The target is a copper chaperone of the PCu(A)C family from Oceanospirillaceae, and the sequence shown may be one domain of it. Proteins of this family handle copper outside the cytoplasm.

Target sequence: MPSFSRFAAPLLASLLCVAGPALAEVTVSDAYARAVPPGQSNSAAFLVIRNDADEAVRLIDAASDSAGVVELHTHSEQDGVLKMRRIDAIEIPGRGEHSLAPGADHLMLIGLTRVLSEGDSIGLSLEFSDGQRLQLDVPVKSIMATMQGMQNGHQHHAE

The binder is a small helical protein of 64 residues.

Starting binder sequence: QNKLKKYMSKEEREKLKQYIKWLRNKEGLTPEEVFEVLRDVYDIPDKEAYMEFIKETFKELEQQ

In silico complex, binder last:
Amino acid sequence: MPSFSRFAAPLLASLLCVAGPALAEVTVSDAYARAVPPGQSNSAAFLVIRNDADEAVRLIDAASDSAGVVELHTHSEQDGVLKMRRIDAIEIPGRGEHSLAPGADHLMLIGLTRVLSEGDSIGLSLEFSDGQRLQLDVPVKSIMATMQGMQNGHQHHAE
Amino acid sequence: QNKLKKYMSKEEREKLKQYIKWLRNKEGLTPEEVFEVLRDVYDIPDKEAYMEFIKETFKELEQQ
């Protein structure tokens, strides 16, 4: 008559807590990475993030198949010194958007594993504070191609 | 150029010079446009030192 069942170990394996991917409420537009010559170890990527949810969301991590590390960077000026520095997150307002642009917040591609030439594409993954994840194929663009609609793209016309 | 020695090794300054040359020759940038490109991938603790280095690099190319 062995009835030794006094051991109730609560062994709850919460594998059922693996929810499927969250519905994507963020979208990305105008993404590109900057072409650089052979021998450059770093580049940058730029994009626009739109948030269609009511609540703000933060971009908290990024990675690429073409760089050892991707960092979120911002610019500041303090006492006439321009600082570019790593930050932990970039906020996208609810029902709004935020641009990662030259001279502003951006992604720094550190330790490039290949040459980034115009016409190439790189993989870029983004992770958000609410668990959303995006995987992008991002075109590599020359600086001329990105400046063409802005201001002084015309000064290079065979002069 | 002495001012950049405070921030960058000789090897780093040479790599930066090659990048500046490429930006001028391949992309057709002015010194000011080069500066704006560099701000995205370099710390610039001293704007004047970096601008002088860019302009000196441009002058070297003109003498060739």

The target site is mixed. One edge is a loop running through Ala35, Val36, Pro37, Gly39, Gln40 and Ser41, partly greasy and partly polar. Arg34 brings a positive charge beside it. Strand residues Phe46, Leu82 and Met108 add hydrophobic surface, with His75 and His106 nearby, and a helical stretch offers Ile143, Met144 and Met147.

Everything here is computed: a structure prediction model supplies the poses, and its score for the interface, not an assay, decides each outcome. Each step modifies the parent sequence, meaning the best design so far, and a step's changes are carried forward only when the prediction improves.

## Step 1: Asp40 to Tyr

It is through Asp40 to Tyr, on the binder's helix 3, that the binder is modified, and its predicted affinity for the target falls sharply. Asp40 forms a salt bridge with the target's Arg34, its side chain bonds to the Gly103 backbone, and its own backbone bonds to His106. Tyr40 keeps the Gly103 bond and packs on more residues, His75 among them, but loses the salt bridge and the His106 bond. Losing the negative charge beside Arg34 probably matters most. The parent sequence stands.

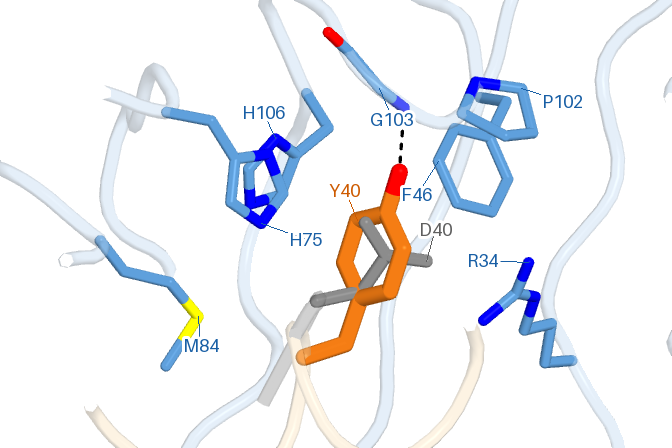
Asp40 to Tyr, with the old side chain in gray, the new one in orange and target residues, including Arg34, Phe46, Gly103 and His106, in blue. The close-ups each come from a single predicted structure, whose polar contacts are dashed; the discussion ignores those that don't recur across predictions.

## Step 2: Asp43 to Asn

Put simply, Asp43 to Asn makes this binder stick to the target just as before, as far as the model can tell. Asp43 sits in a loop and makes only slight contact with the target's Met84. Asn43 gains a side-chain hydrogen bond to the Met84 backbone, yet one polar bond here seems to add little. The parent sequence is unchanged.

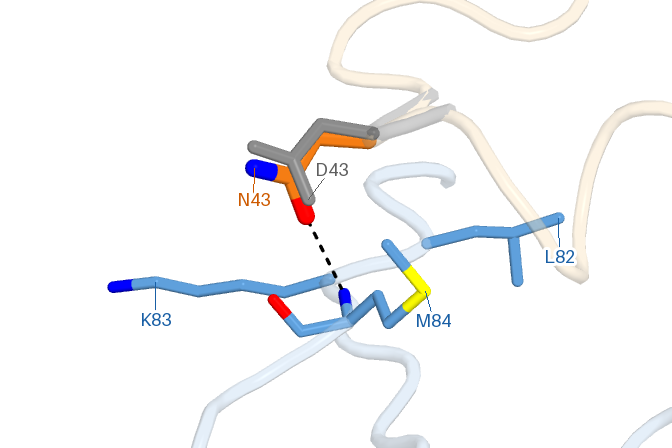
Asp43 to Asn, near target residues Leu82, Lys83 and Met84.

## Step 3: Trp22 to Leu, Glu27 to Asp, Leu29 to Glu

Introducing Trp22 to Leu, Glu27 to Asp and Leu29 to Glu into the binder greatly lowers its predicted affinity for the target. In the parent sequence, Trp22 packs on the target's Val36 and Pro37, Glu27 bonds to the backbone of Ile143 and Met144, and Leu29 packs on Ile143. The model finds no reliable placement for the variant, so there are no new contacts to compare. Less hydrophobic surface at 22 and 29 may contribute, but the three changes cannot be separated. None is kept.

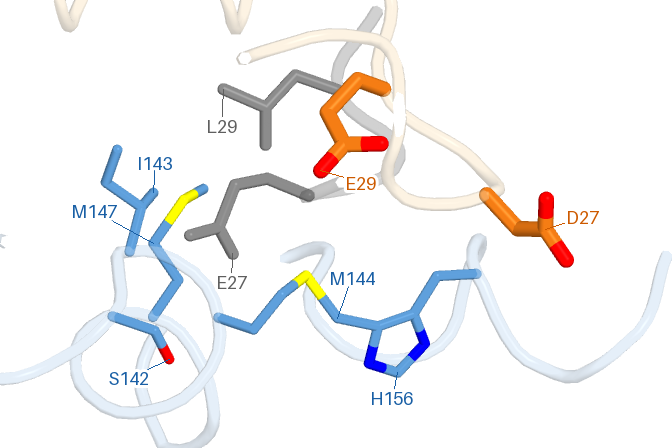
Glu27 to Asp and Leu29 to Glu, laid onto the earlier design's pose, near target residues Ile143, Met144 and Met147.

## Step 4: Tyr19 to Phe, Leu29 to Asp, Glu33 to Lys

From what the model says, Tyr19 to Phe, Leu29 to Asp and Glu33 to Lys together likely diminish binding, and by a wide margin. Phe19 still packs on the target's Pro37 and Gln40. Asp29 loses Leu29's hold on Ile143, and Lys33 only grazes Ile143 and Met147. The backbone bonds from Val37 to Arg34 and from Asp40 to His106 also disappear. A charged side chain facing hydrophobic Ile143 is a plausible problem, though the changes came as a set. The parent sequence stays.

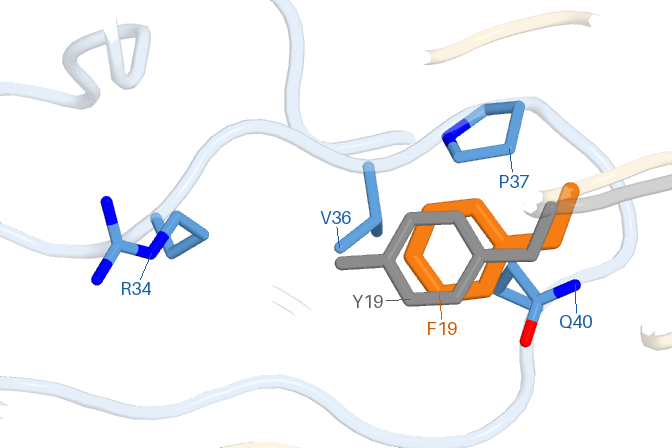
Tyr19 to Phe, near target residues Arg34, Val36, Pro37 and Gln40.

## Step 5: Asp40 to Met

Following Asp40 to Met, the target is predicted to be bound far worse than by the parent sequence. Asp40 again starts with its salt bridge to the target's Arg34 and its bonds to Gly103 and His106. With Met40 the model gives no trustworthy pose, so its contacts cannot be read. Met is uncharged and cannot replace the salt bridge, which is a likely reason. The change is dropped.

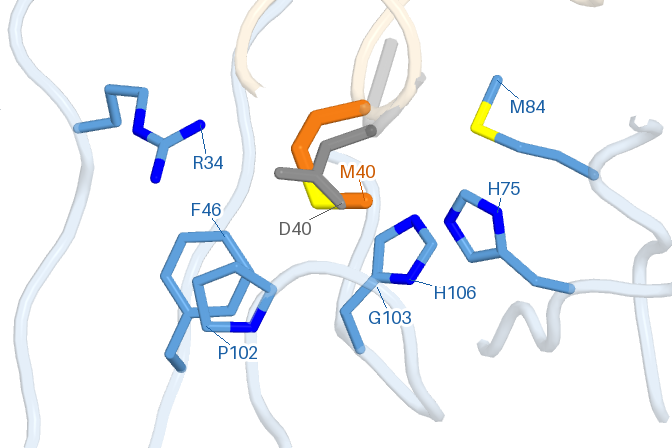
Asp40 to Met, near target residues Arg34, Phe46, Pro102, Gly103 and His106.

## Step 6: Tyr19 to Gln, Asp40 to Tyr, Ile44 to Tyr

It is through Tyr19 to Gln, Asp40 to Tyr and Ile44 to Tyr that the binder is modified, and its predicted affinity for the target falls steeply. Tyr19 packs on the target's Pro37 and Gln40, Asp40 holds Arg34, and Ile44, in a loop, shares a backbone bond with Leu82. The model cannot place the variant with confidence. Asp40 to Tyr was damaging alone in step 1, so it may well contribute here; the other two remain untested separately. The parent sequence is kept.

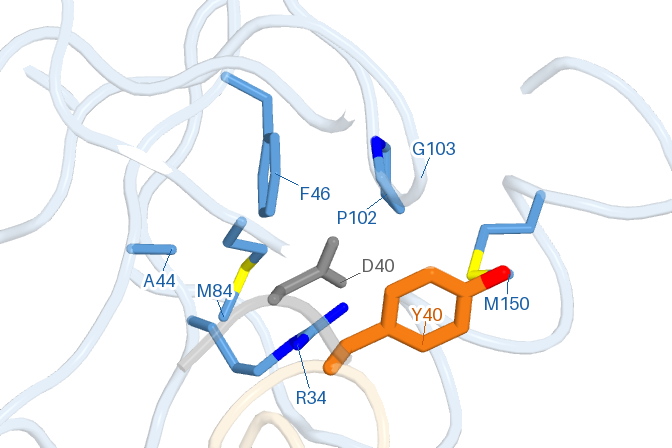
Asp40 to Tyr, near target residues Arg34, Phe46, Pro102 and Gly103.

## Step 7: Leu29 to Phe, Arg39 to Tyr, Tyr42 to Lys

Put simply, Leu29 to Phe, Arg39 to Tyr and Tyr42 to Lys make this binder stick to the target much less tightly, by the model's estimate. Leu29 packs on the target's Ile143, Arg39 on His75 and Leu82, while Tyr42 has only light contact with Gln40 and Met84. The variant's pose is too uncertain to show what replaces these contacts, and the result cannot be pinned on one change. Nothing is carried forward.

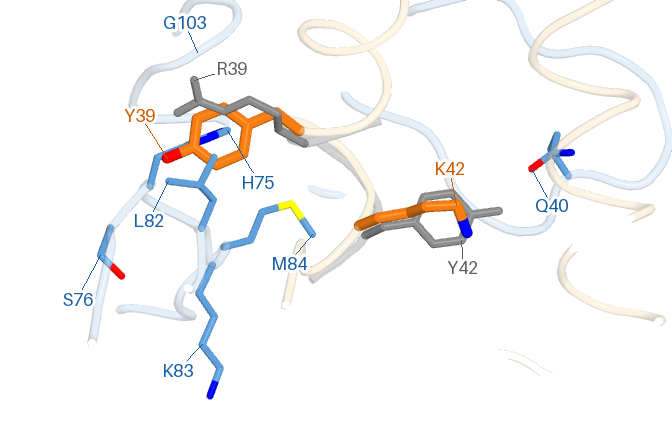
Arg39 to Tyr and Tyr42 to Lys, near target residues Gln40, His75, Leu82 and Met84.

## Step 8: Asp40 to Glu

Introducing Asp40 to Glu into the binder lowers its predicted affinity for the target, plainly but not drastically. Glu40 keeps the salt bridge with the target's Arg34 and the packing on Phe46 and Pro102. It loses the bonds to Gly103 and His106, and neighboring Val37 loses its contacts with Arg34. The charge is preserved, so the longer side chain probably fits less well. Asp40 stays in the parent sequence.

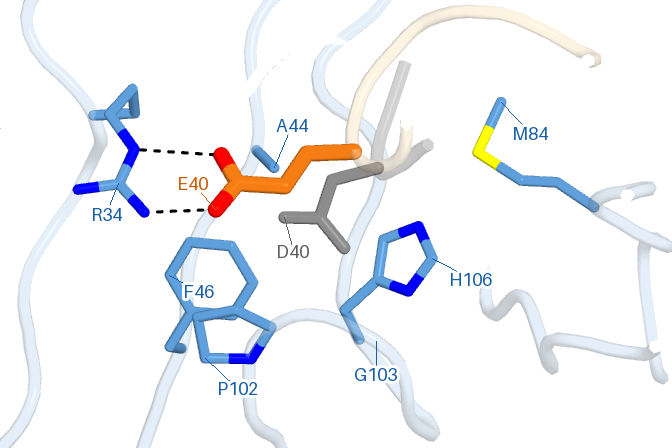
Asp40 to Glu, near target residues Arg34, Phe46, Pro102, Gly103 and His106.

## Step 9: Glu27 to Asp

From what the model says, Glu27 to Asp likely has no effect on binding. On helix 2, Glu27 packs on the target's Ile143 and Met144 and bonds to both backbones. Asp27 keeps the packing and the bond to Met144 but not the one to Ile143. Both side chains are acidic, which may be why the swap is tolerated. The parent sequence remains as it was.

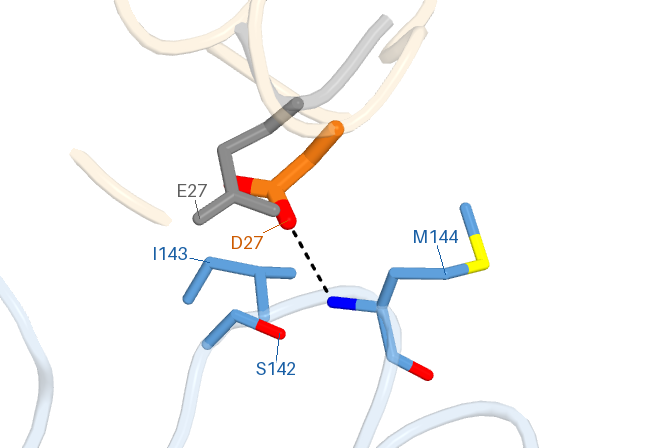
Glu27 to Asp, near target residues Ser142, Ile143 and Met144.

## Step 10: Glu27 to Asp, Val41 to Ile, Pro45 to Arg

Following Glu27 to Asp, Val41 to Ile and Pro45 to Arg, the target is predicted to be bound better than by the parent sequence. Ile41, on helix 3, keeps Val41's packing on the target's Ser43 and adds Met108, consistent with a slightly larger hydrophobic side chain. Arg45 has no steady contact, and Lys47 loses its salt bridge with Glu77. Glu27 to Asp was neutral alone, but the contacts do not divide the gain between the others. All three changes enter the new parent sequence.

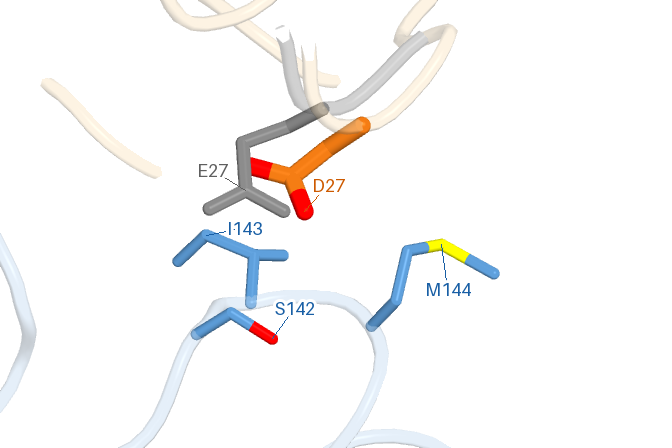
Glu27 to Asp, near target residues Ser142, Ile143 and Met144.

## Step 11: Arg39 to Lys, Asp40 to Glu, Ile41 to Phe

It is through Arg39 to Lys, Asp40 to Glu and Ile41 to Phe that the binder is modified, and its predicted affinity for the target falls heavily. Lys39 keeps Leu82 but loses His75. Glu40 keeps its bond to the Gly103 backbone yet loses the salt bridge with Arg34 and the His106 bond. Phe41 packs on Arg34, Ser43 and Met108. The lost salt bridge is a likely factor, but the changes are not separated. The step 10 sequence remains the parent.

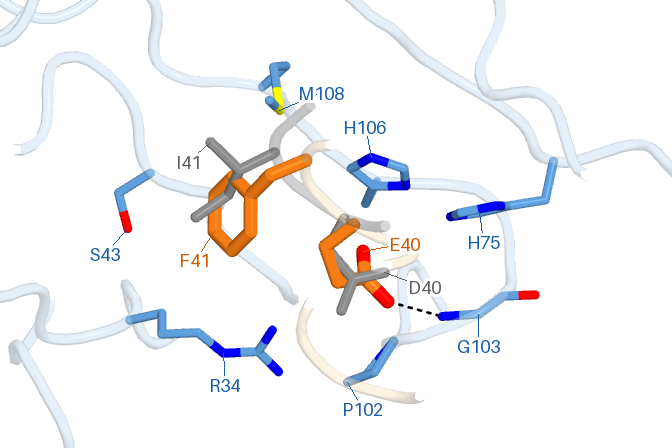
Asp40 to Glu and Ile41 to Phe, near target residues Arg34, Ser43, Gly103, His106 and Met108.

## Step 12: Lys15 to Glu

Put simply, Lys15 to Glu makes this binder stick to the target more tightly, in the model's prediction. Lys15, on helix 2, touches the target only through a backbone bond to Gln40. Glu15 instead packs on Gln40 and Ser41, and its side chain bonds to Ser41, backbone included. A polar, acidic group probably suits this polar stretch of loop. Ile41 loses its Met108 contact, evidently at no overall cost. Glu15 joins the parent sequence.

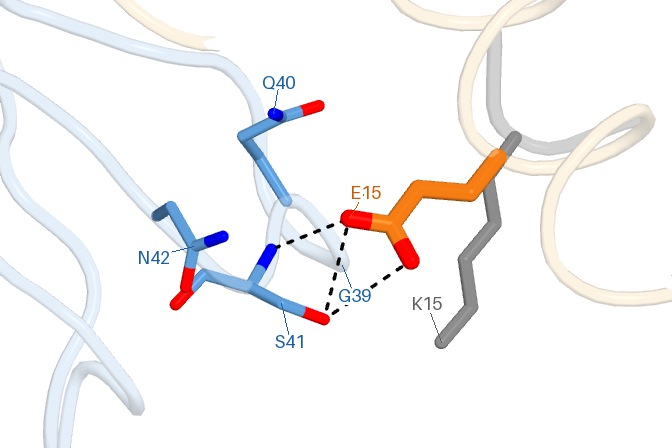
Lys15 to Glu, near target residues Gly39, Gln40, Ser41 and Asn42.

## Step 13: Glu15 to Ser, Asp40 to Ile, Ile41 to Phe

Introducing Glu15 to Ser, Asp40 to Ile and Ile41 to Phe into the binder drastically lowers its predicted affinity for the target. Before the changes, Glu15 bonds to the target's Ser41, Asp40 holds Arg34, and Ile41 packs on Asn42 and Ser43. No dependable pose emerges afterward. Removing the negative charge opposite Arg34 is a reasonable suspect, although the individual shares are unknown. The parent sequence is retained.

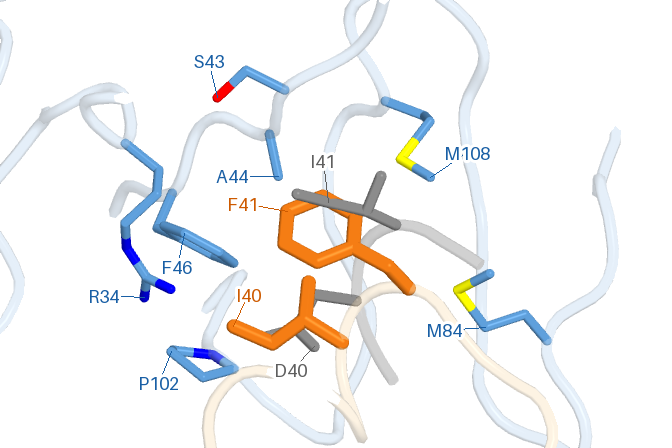
Asp40 to Ile and Ile41 to Phe, near target residues Arg34, Ser43, Phe46 and Met108.

## Step 14: Asp27 to Glu

From what the model says, Asp27 to Glu likely has no effect on binding. Asp27 now packs only on the target's Met144. Glu27 reaches further, touching Ser142, Ile143 and Met144 and bonding to the backbone of the last two. The contact list grows, but the prediction does not move, and the contacts do not explain why. Asp27 stays.

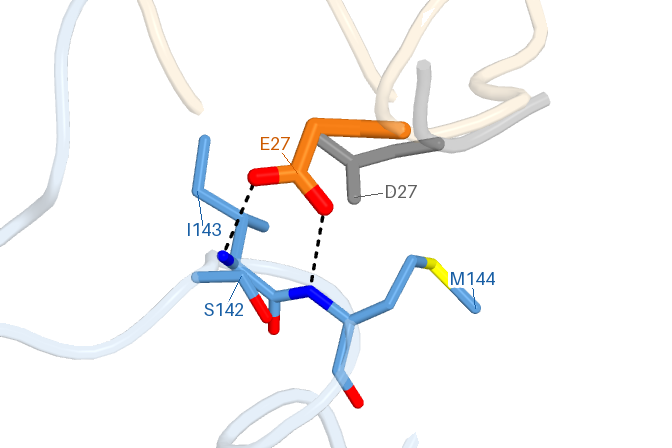
Asp27 to Glu, near target residues Ser142, Ile143 and Met144.

## Step 15: Glu15 to Leu

Following Glu15 to Leu, the target is predicted to be bound worse than by the parent sequence. Leu15 retains only a backbone bond to the target's Gln40; the packing on Gln40 and Ser41 and the side-chain bonds to Ser41 are gone. A hydrophobic side chain cannot make those bonds, which probably accounts for the loss. Glu15 remains.

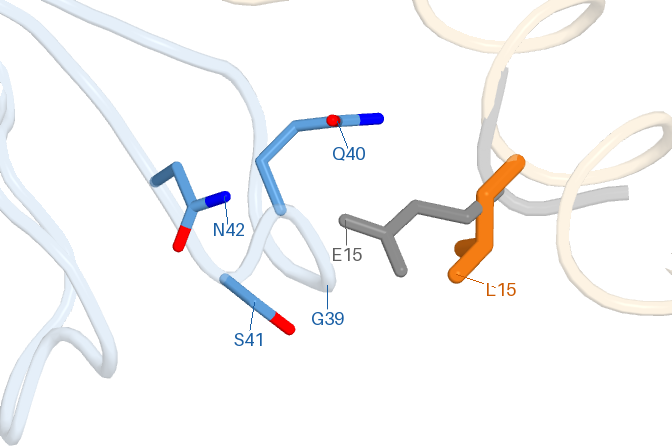
Glu15 to Leu, near target residues Gly39, Gln40, Ser41 and Asn42.

## Step 16: Tyr19 to Val, Arg39 to His, Ile41 to Val

It is through Tyr19 to Val, Arg39 to His and Ile41 to Val that the binder is modified, and its predicted affinity for the target falls by a large amount. Tyr19 packs on the target's Val36, Pro37 and Gln40, Ile41 on Asn42 and Ser43, and Arg39 makes only faint contacts. The variant has no clear pose. Val19 offers much less surface than Tyr, a possible cause, but the set cannot be untangled. The parent sequence holds.

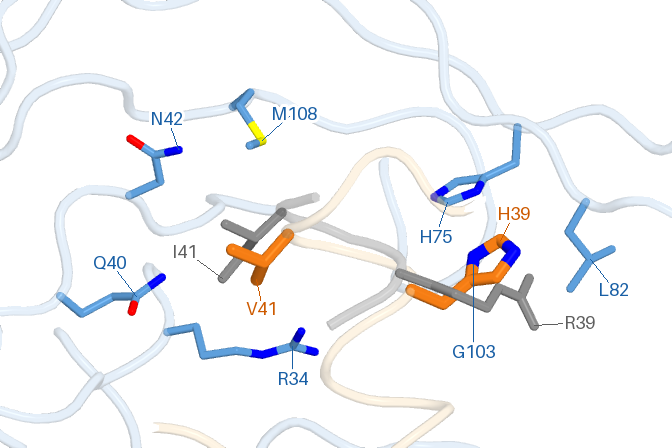
Arg39 to His and Ile41 to Val, near target residues Arg34, Asn42, His75, Leu82 and Met108.

## Step 17: Asp40 to Asn

Put simply, Asp40 to Asn makes this binder stick to the target far less tightly, according to the model. Asn40 still hydrogen-bonds to the target's Arg34, packs on Phe46 and Pro102, and keeps the backbone bond to His106. The salt bridge and the bond to Gly103 are lost. Asn is close to Asp in size but neutral, so the missing charge is the likely reason. Asp40 stays.

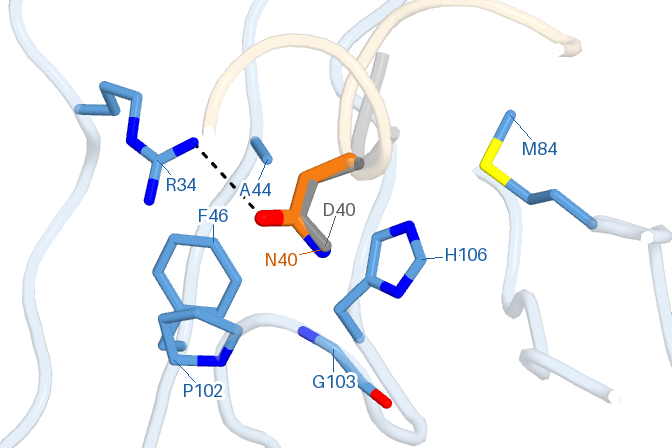
Asp40 to Asn, near target residues Arg34, Phe46, Pro102, Gly103 and His106.

## Step 18: Arg39 to Leu

Introducing Arg39 to Leu into the binder keeps its predicted affinity for the target about the same. Arg39 only brushes the target's His75, Leu82, Met84 and Gly103, and Leu39 does much the same without Gly103. With so little contact at stake, a neutral result is unsurprising. The parent sequence does not change.

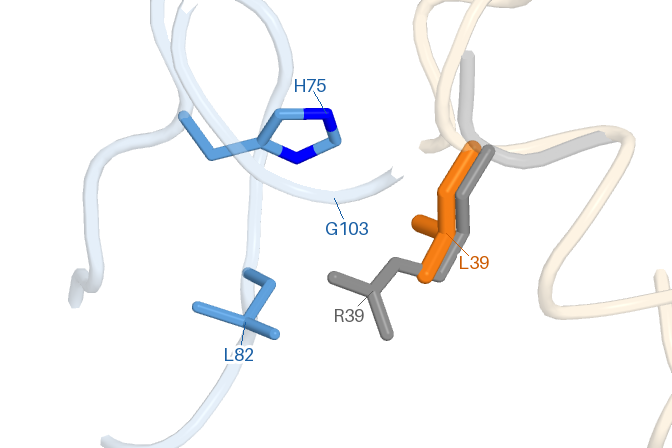
Arg39 to Leu, near target residues His75, Leu82 and Gly103.

## Step 19: Glu33 to Ala

From what the model says, Glu33 to Ala likely has no effect on binding. Glu33, on helix 3, lightly touches the target's Met147, and Ala33 loses even that. The contact was probably too weak to matter. Glu33 remains.

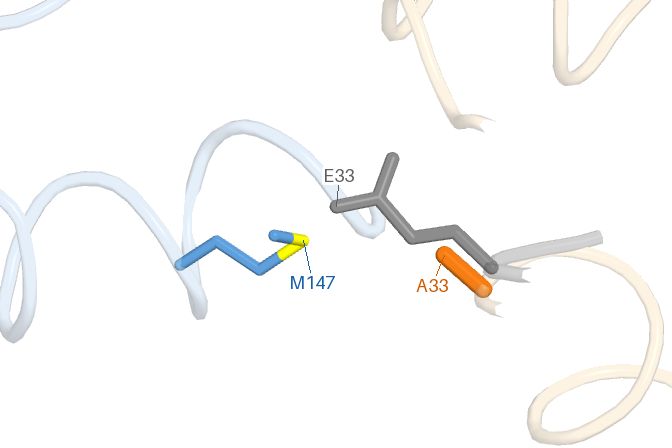
Glu33 to Ala, near target residue Met147.

## The best design and what the target wants

The best design is the sequence from step 12, carrying Lys15 to Glu, Glu27 to Asp, Val41 to Ile and Pro45 to Arg. Its predicted binding is far better than the starting design's.

Final binder sequence: QNKLKKYMSKEEREELKQYIKWLRNKDGLTPEEVFEVLRDIYDIRDKEAYMEFIKETFKELEQQ

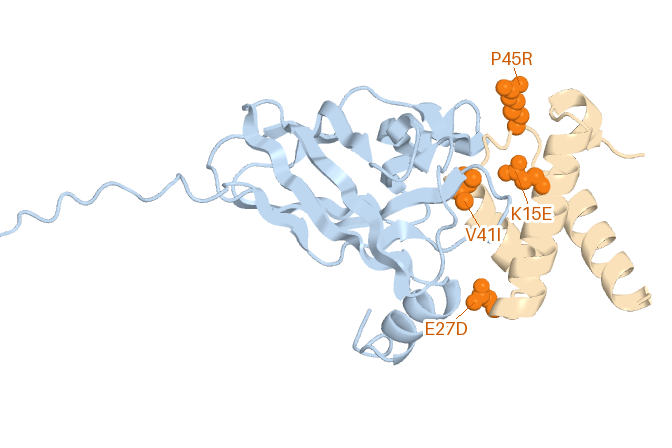
The whole final complex, target in pale blue and binder in pale orange, with side chains that differ from the start as orange spheres.

The predictions favor Asp at position 40 above all. It pairs with the target's Arg34 while also bonding to Gly103 and His106. Tyr, Met, Asn and Glu each do worse there alone, with Glu the least harmful, so both the negative charge and the shorter length appear to count.

Position 15 favors Glu, which reaches the polar Gln40 and Ser41 loop; Lys and Leu both do worse. Position 27 accepts either Asp or Glu beside Ile143 and Met144.

The hydrophobic contacts deserve care. Tyr19 and Trp22 cover the Val36 and Pro37 loop, and Leu29 meets Ile143. Keeping large, mostly hydrophobic side chains there is the cautious choice, but these positions were changed only in groups, so their separate worth is unproven. Ile41 belongs to a favorable set, and its own share is likewise unknown.

Positions 33, 39 and 43 look more forgiving: Ala, Leu and Asn, respectively, are tolerated alone. What to avoid is losing the acid opposite Arg34, or putting a greasy side chain against the polar loop at position 15. A longer contact list is also no guarantee of a better prediction, as Glu at position 27 shows.